Mutations in a nanobody designed against a cyanobacterial PIN domain

Target, a PIN domain-containing protein from Cyanophyceae (possibly one domain of it): MSAIVFDSSVVIAILKQERGFESAESSLSDALISTVNLSEVSTYLARNSVPSDTIQEVLANFPIQVVPFDESLAIQAGCLYSSCKHLGLSLGDRACLALAMSRKRTVLTADKVWSKLDLGITIQVLR

Starting binder, a 113-residue nanobody (VHH): QVQLQESGGGLVQPGGSLRLSCAASGTRIGLKGMGWYRQAPGKERELVASISLLGDTNYAESVEGRFTISRDNVKNTLYLQMNSLKPEDTAMYYCRDSLSRSWGQGTQVTVSS

A model of the two together, with the target as the first chain:
Amino acid sequence: MSAIVFDSSVVIAILKQERGFESAESSLSDALISTVNLSEVSTYLARNSVPSDTIQEVLANFPIQVVPFDESLAIQAGCLYSSCKHLGLSLGDRACLALAMSRKRTVLTADKVWSKLDLGITIQVLR
Amino acid sequence: QVQLQESGGGLVQPGGSLRLSCAASGTRIGLKGMGWYRQAPGKERELVASISLLGDTNYAESVEGRFTISRDNVKNTLYLQMNSLKPEDTAMYYCRDSLSRSWGQGTQVTVSS
């Protein structure tokens, strides 16, 4: 029953059909994503000239549980700044990590840099 | 309900060609990643080729240069053009969308000398 928190890079890997995406796909129905990371996925599609209504349809059909980035998570993401600064992690990255820490869940990411974090949660990297 | 119907398989000699089709209903294949998988007797299913929402393609090393994945979003149909077929390509071939978790019945490809 362990839900996995997805970084936006994982969702993008699934959308791109990058080699190795299948393991992330198998976890998708039990996965969580922050609304901040959902915005990053939407941005990726927009940068690739996908029309707004198509973006909405694609994301509405994605079977992932969306978790709002509320005040508590926003403060937690801010409090992670010092632990994450040396690796150049964005607000979106810290939003993902904050969600995972608050729910005591594993994070899945496609970014190998995250393996250098020591935050007391399990971080898995897509190969 | 997503339904995927594969067709176009058959018996072919080594070096021959086949084109597989996957007619989709209940989903729009242009809004997601799509892929072809195959399963040989006694082996696990493996990804053969995929095409992303944006049209980026990926291929298993064993088929690269010989197989081409494509789609027609108007007909809502996925294709796999298979050239230079080898006995090792013998398998049941399945199409799959990345989100549905459903499999069709597949189409058999048999390459024998």

The site on the target is largely helical. It offers nonpolar side chains (I14, L15, F21, L28, Y44, L45, V58 and the loop residues F62 and P63), acids (E22, E25, E57), and a polar stretch comprising K16, Q17 and R19. The starting binder cannot be placed on the target with confidence.

All structures and outcomes described here are computed, and none has been measured. Residues are numbered sequentially along each chain, not by an antibody scheme. Mutations are always in the binder, and each candidate is made from, and compared with, the best design so far, called the working design.

1. The first candidate is L99→P, and the predicted verdict is a large gain. The starting model is too uncertain to say what leucine does at this CDR3 position, but P99 settles against a nonpolar patch formed by target L28, F62 and P63. Proline offers a compact hydrophobic ring and also restricts the backbone, so it may both fill the patch and hold the loop in a suitable shape. This candidate becomes the working design.

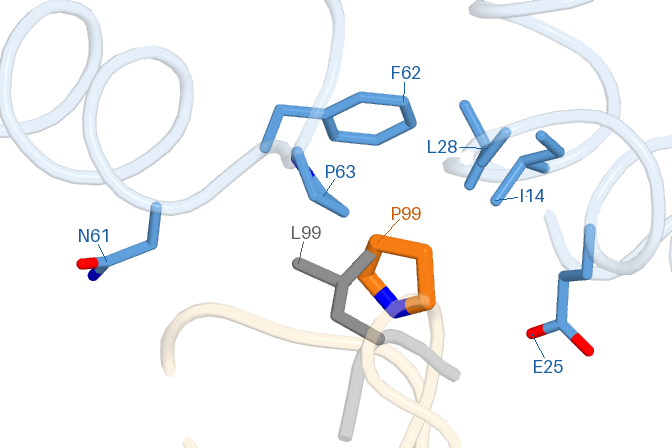
L99→P near target L28, F62 and P63, with the old side chain in gray, the new one in orange and target residues in blue. These views use one predicted model apiece and draw its polar contacts as dashes; some don't hold up in repeat predictions, and the text doesn't count them.

2. With L31→N, the binder is predicted to grip the target about as well as before. In CDR1, L31 rests against target E57 and V58. Asparagine keeps the V58 contact, hydrogen-bonds to E57 and adds a backbone-mediated hydrogen bond with target N61. Elsewhere, binder K32 and P99 reach target N61, and binder S52 meets target Q17. The new polar bonds probably only repay the cost of taking an amide out of water and giving up a nonpolar side chain. L31 is retained.

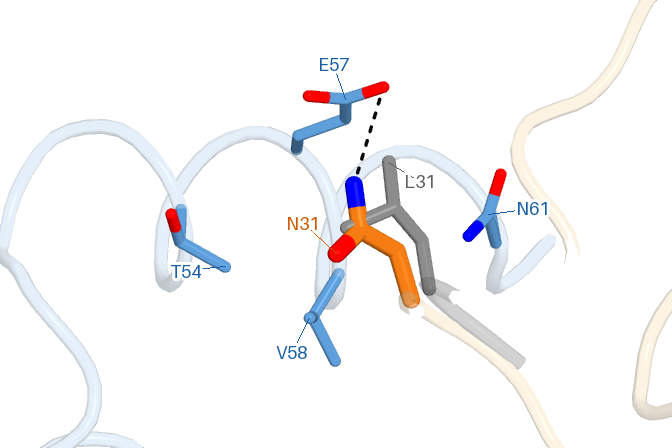
L31→N beside target E57, V58 and N61.

3. Judged against the working design, L54→Y + S98→G greatly diminishes predicted binding. Beforehand, L54 in CDR2 lies against target Y44 and N48, while S98 in CDR3 hydrogen-bonds to target Q17 and E25. Afterwards, the model finds no reliable placement for the binder. Tyrosine may be too large for the space leucine occupies, and glycine removes the serine hydroxyl while loosening the loop next to P99. Either could be responsible, and neither is kept.

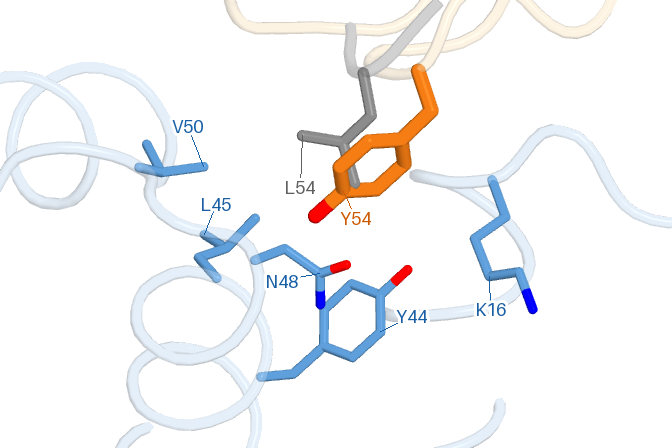
L54→Y among target Y44, L45, N48 and V50.

4. Modeled next is S52→G + D56→E, which appears to enhance binding. Both positions are in CDR2. S52 presses against target K16, whereas G52 only grazes target L15, K16 and Q17. The longer E56 lies along K16, which D56 hardly reaches. Binder L53 also gains a backbone-to-backbone hydrogen bond with target L15 and a contact with target L45. A plausible reading is that removing the serine side chain lets the loop sit closer while glutamate takes over the lysine contact, although the two effects are not separated. Both mutations enter the working design.

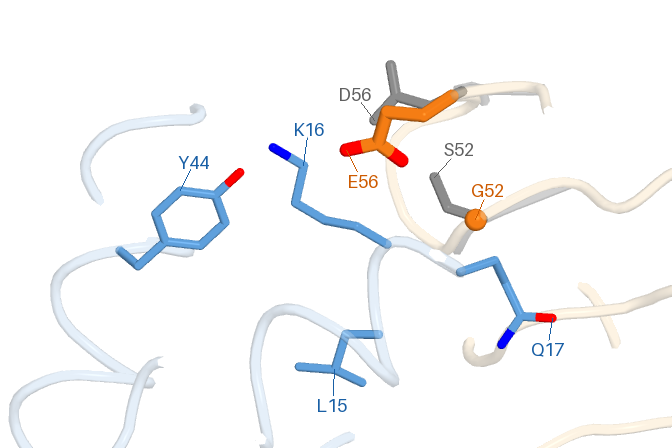
S52→G + D56→E near target L15, K16 and Q17.

5. For R101→G, the predicted verdict is neutral. R101, in CDR3, leans on target E25, and glycine makes no lasting contact in its place, though binder P99 now touches E25. Despite their opposite charges, the arginine and glutamate are not modeled as a salt bridge, which may be why the side chain is dispensable. The working design keeps R101.

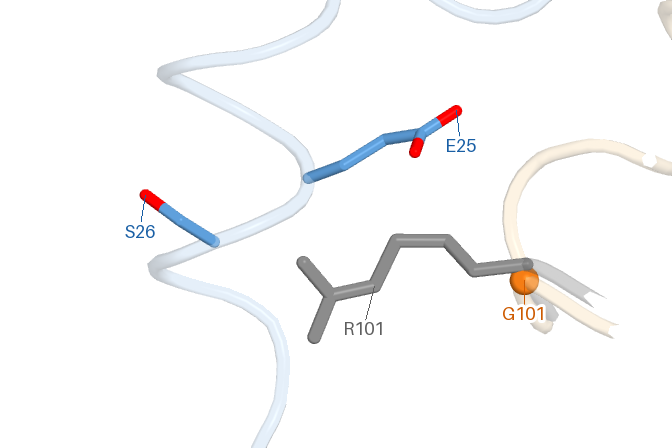
R101→G beside target E25 and S26.

6. With G52→H, the binder is expected to hold the target far less well. Histidine replaces glycine's light touch on target L15, K16 and Q17 with direct packing against K16. Binder I51 gains a backbone hydrogen bond to target Q17, and binder R101 reaches target S26. However, the backbone bond from binder L53 to target L15 disappears, as do the contacts of binder E56 with K16 and of framework Y37 with target E22. The ring seems to wedge CDR2 out of its close fit. This single mutation shows how sensitive position 52 is, and G52 stays.

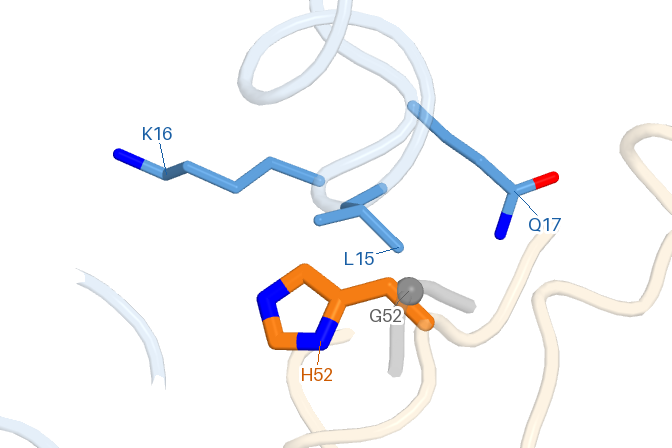
G52→H facing target L15, K16 and Q17.

7. Relative to the working design, N58→Q + Y59→S confers essentially no change in predicted binding. In CDR2, N58 hydrogen-bonds to target R19, and Y59 bonds to the same residue through a backbone group. Q58 bonds instead to the backbone of target Q17, and S59 has no persistent partner. The bonds to R19 thus appear replaceable, perhaps because water competes well for such polar groups. Neither mutation is adopted.

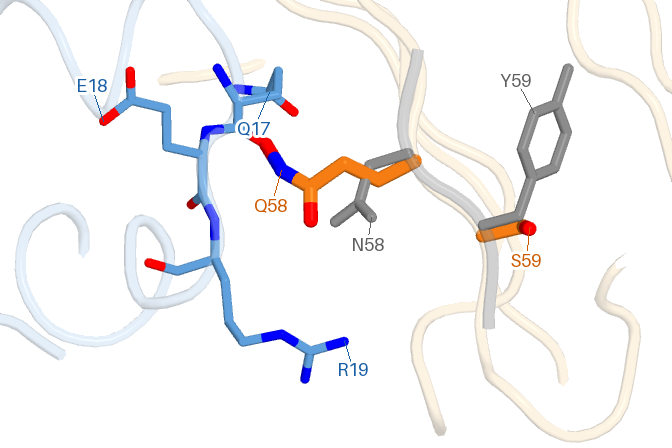
N58→Q + Y59→S near target Q17, E18 and R19.

8. The model here is of E56→D + P99→L, which appears to impair binding. Both mutations restore starting residues. D56 forms a salt bridge with target K16, where E56 simply lies against it. L99 still meets target F62 and P63 but lacks proline's contact with target L28. Binder L47 gains contacts with target F21 and E22, while binder Y37 parts from E22 and binder R101 from target E25. Given candidate 1, the loss of proline is the likelier cause, and the new salt bridge is not enough to rescue the pair. E56 and P99 remain.

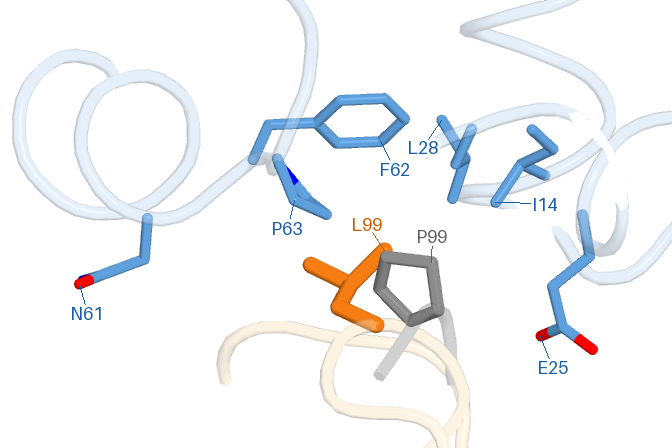
P99→L near target L28, F62 and P63.

9. For G33→P + G52→N, the predicted verdict is a large loss. G33, in CDR1, just brushes target Q17, whereas proline sits against both L15 and Q17. N52 presses on target K16, as histidine does, and the backbone bond between binder L53 and target L15 is again lost. Binder Y37 leaves target E22 and binder L54 leaves target Y44, although binder P99 picks up target E25. Filling the space at these glycines appears to displace contacts elsewhere. The resemblance to candidate 6 implicates N52 without clearing P33, and both are discarded.

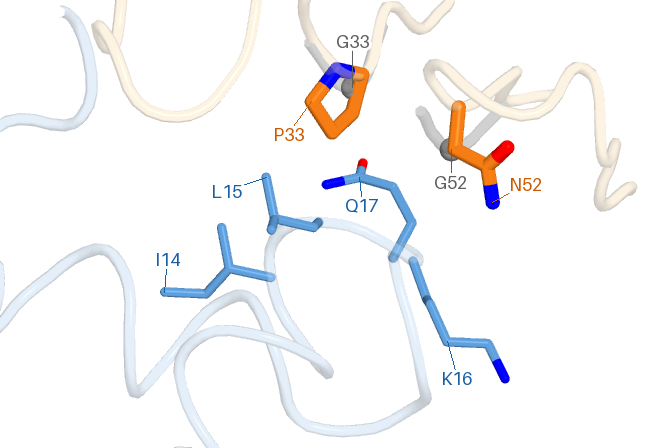
G33→P + G52→N beside target L15, K16 and Q17.

10. With N58→W + S100→T, the binder is predicted to grip the target better. Tryptophan exchanges the hydrogen bond to target R19 for packing against it, and a broad aromatic ring is a good partner for arginine's flat, positively charged end. In CDR3, S100 has no stable target contact, and T100 only skims target P63. Framework L47 also comes to rest on target F21. The contacts point more to tryptophan than to threonine, but neither is tested alone. Both are carried into the working design.

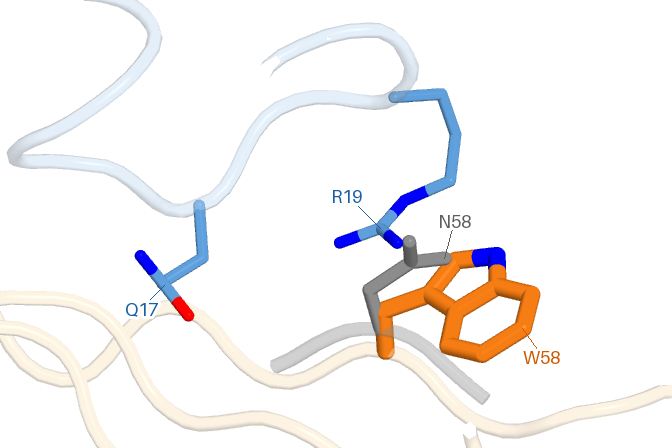
N58→W with target Q17 and R19.

11. Compared with the working design, G33→F + R96→L sharply reduces predicted binding. G33 lies lightly against target L15 and Q17, and R96 in CDR3 forms a salt bridge with target E25. The candidate has no dependable bound arrangement. Phenylalanine may not fit where glycine does, and leucine cannot supply the charge that pairs with E25. The share of each is unknown, and both are dropped.

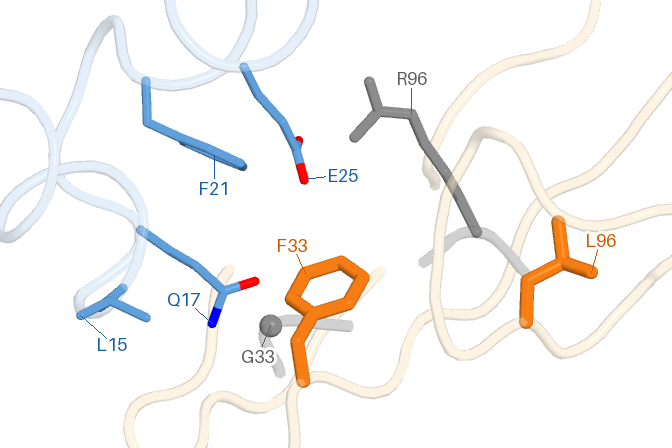
G33→F + R96→L near target L15, Q17, F21 and E25.

12. This candidate models W58→L, which appears to leave binding about the same. Leucine gives up tryptophan's contact with target R19 and lies against target F21, while binder L47 loses its own contact with F21. The ring-on-arginine arrangement is therefore not essential to the predicted gain of candidate 10. A nonpolar side chain here can apparently find a comparable partner in either target residue. W58 is retained.

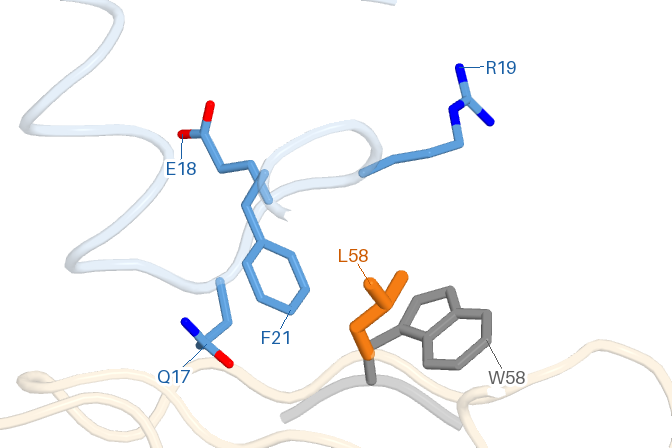
W58→L near target R19 and F21.

13. For R28→E + R101→L, the predicted verdict is a loss. Binder R28, in CDR1, forms a salt bridge with target E57, and glutamate instead puts a negative charge close to that acid. L101 rests on target E25 much as arginine does, while binder P99 loses a contact it has with target I14 in the working design. Since position 101 tolerates even glycine in candidate 5, the charge reversal is the more probable cause. The working design is unchanged.

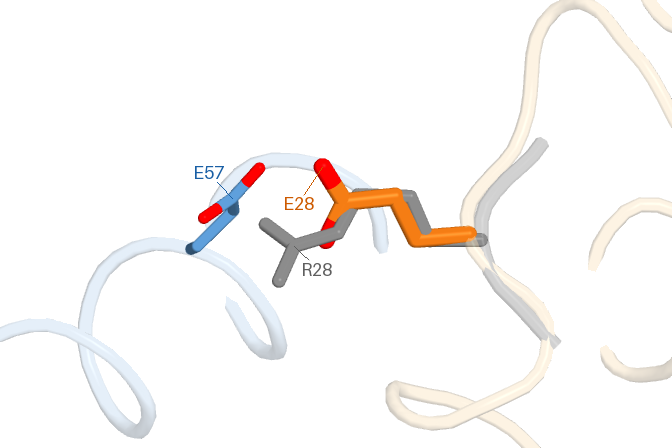
R28→E opposite target E57.

14. With G33→S + S98→N, the binder's predicted hold on the target is much weaker. The working design has G33 just touching target L15 and Q17, and S98 hydrogen-bonded to target Q17 and E25. After mutation, the binder cannot be positioned with any certainty. Both changes add bulk near Q17, and asparagine, though able to hydrogen-bond, may be too long to reproduce serine's geometry. Neither is kept.

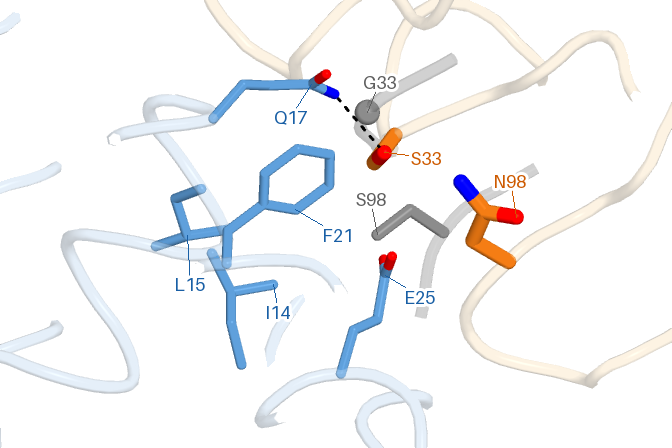
S98→N + G33→S near target L15, Q17 and E25.

15. Judged against the working design, R28→F + G33→T greatly lowers predicted binding. Phenylalanine cannot maintain the salt bridge from binder R28 to target E57, and threonine places a branched side chain where G33 approaches target L15 and Q17. No trustworthy complex emerges, and both mutations are discarded. Proline, phenylalanine, serine and threonine at position 33 all accompany large losses, which suggests a need for glycine, although each comes with a second mutation.

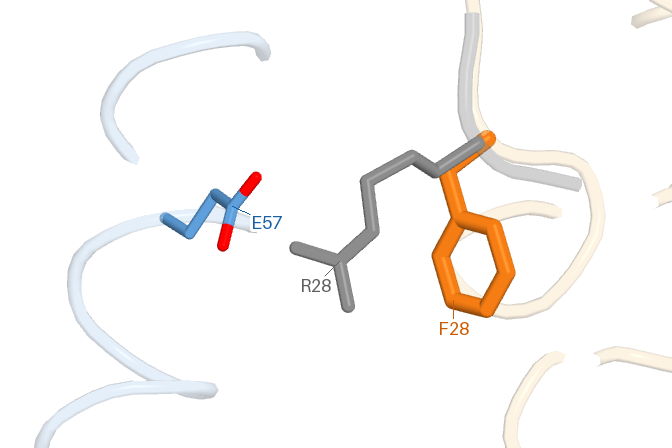
R28→F near target E57, with the candidate superimposed on the earlier design's pose.

16. Modeled in this case is P99→L + R101→Q, which appears to impair binding severely. P99 nestles among target I14, L28, F62 and P63, whereas leucine reaches only F62 and P63. Q101 trades arginine's packing on target E25 for a hydrogen bond to that residue's backbone, and binder Y37 loses its hydrogen bond to target E22. As in candidate 8, leucine covers less of the nonpolar patch despite its greater size, suggesting that proline's shape matters. The contacts do not settle why this loss is larger. P99 and R101 stay.

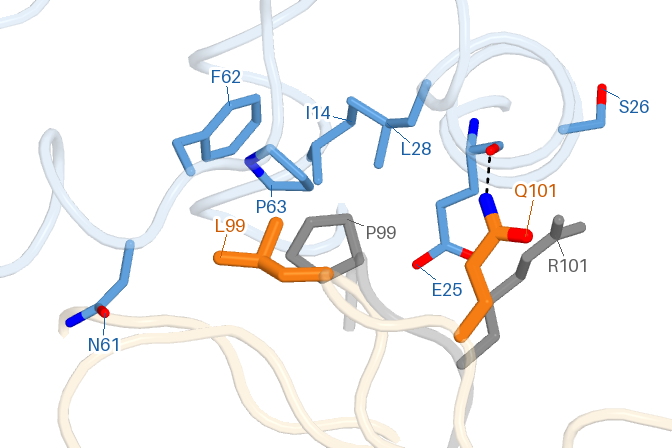
P99→L + R101→Q near target I14, E25, L28, F62 and P63.

17. For G52→W + E56→W, the predicted verdict is a large loss. G52 skims target L15, K16 and Q17, and E56 lies along K16. With both replaced, the model no longer places the binder convincingly. Histidine alone at position 52 is already very costly, so tryptophan probably crowds the same stretch, and any effect at position 56 is obscured. Neither mutation is adopted.

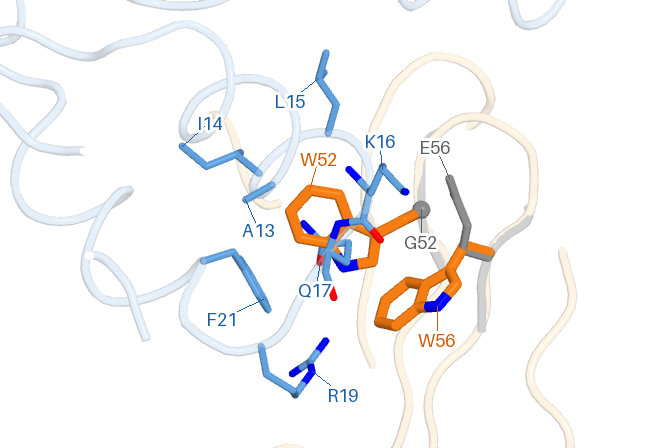
G52→W + E56→W near target L15, K16 and Q17, with the candidate superimposed on the earlier design's pose.

18. With M34→V + G52→S, the binder is predicted to grip the target less well. At position 34 in CDR1, methionine and valine both make only glancing contact with target Q17. The restored serine presses against target K16, and binder E56 shifts from packing on that lysine to a salt bridge with it. The loss is milder than with histidine, asparagine or tryptophan at position 52, consistent with a tight space in which even serine has a cost, though valine may contribute. Both are discarded.

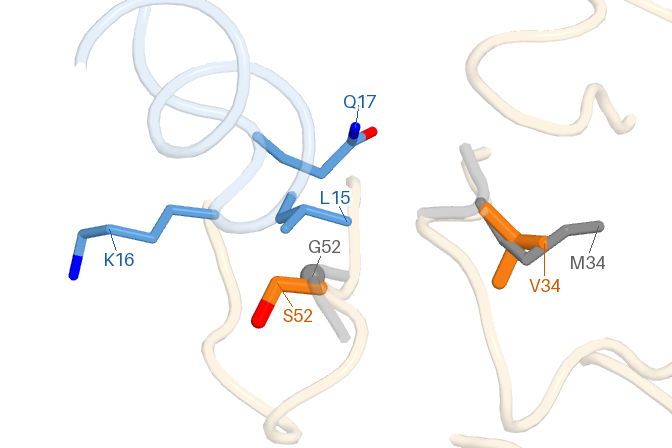
G52→S + M34→V beside target L15, K16 and Q17.

The best design overall is candidate 10, which carries S52→G + D56→E + N58→W + L99→P + S100→T. It is predicted to bind far better than the starting design, and its interface is modeled with confidence.

Final binder: QVQLQESGGGLVQPGGSLRLSCAASGTRIGLKGMGWYRQAPGKERELVASIGLLGETWYAESVEGRFTISRDNVKNTLYLQMNSLKPEDTAMYYCRDSPTRSWGQGTQVTVSS

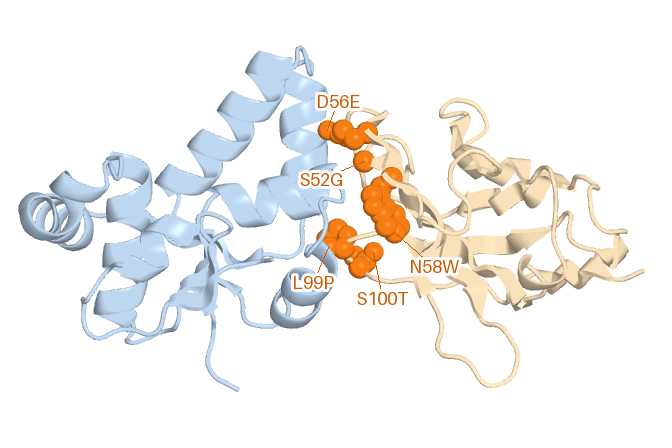
The final complex, with the target in pale blue, the binder in pale orange and side chains that differ from the start as orange spheres.

The predictions favor a binder that fills the target's I14, L28, F62 and P63 patch with proline at position 99 and approaches target L15, K16 and Q17 closely, with glycine at 52 and probably at 33. In that arrangement, binder L53 bonds backbone to backbone with target L15 and contacts V58, binder L54 covers target Y44 and N48, and binder E56 lies along K16. The target's acids are met by complementary binder residues: R28 for E57, R96 and the small hydroxyl of S98 for E25, and Y37 for E22. Binder S50 and L47 complete the interface at target Q17, R19 and F21, although these two, like Y37 and L53, are never varied.

There is more freedom at binder position 58 (tryptophan or leucine), 31 (leucine or asparagine) and 101 (arginine or glycine). The predictions most directly disfavor bulk at 52 and leucine at 99. On the evidence of paired mutations, they also argue against any side chain at 33, an acid facing target E57, and replacement of L54, R96 or S98. Added hydrogen bonds and salt bridges do not by themselves improve predicted binding here, and preserving the close fit of the loops appears to matter more.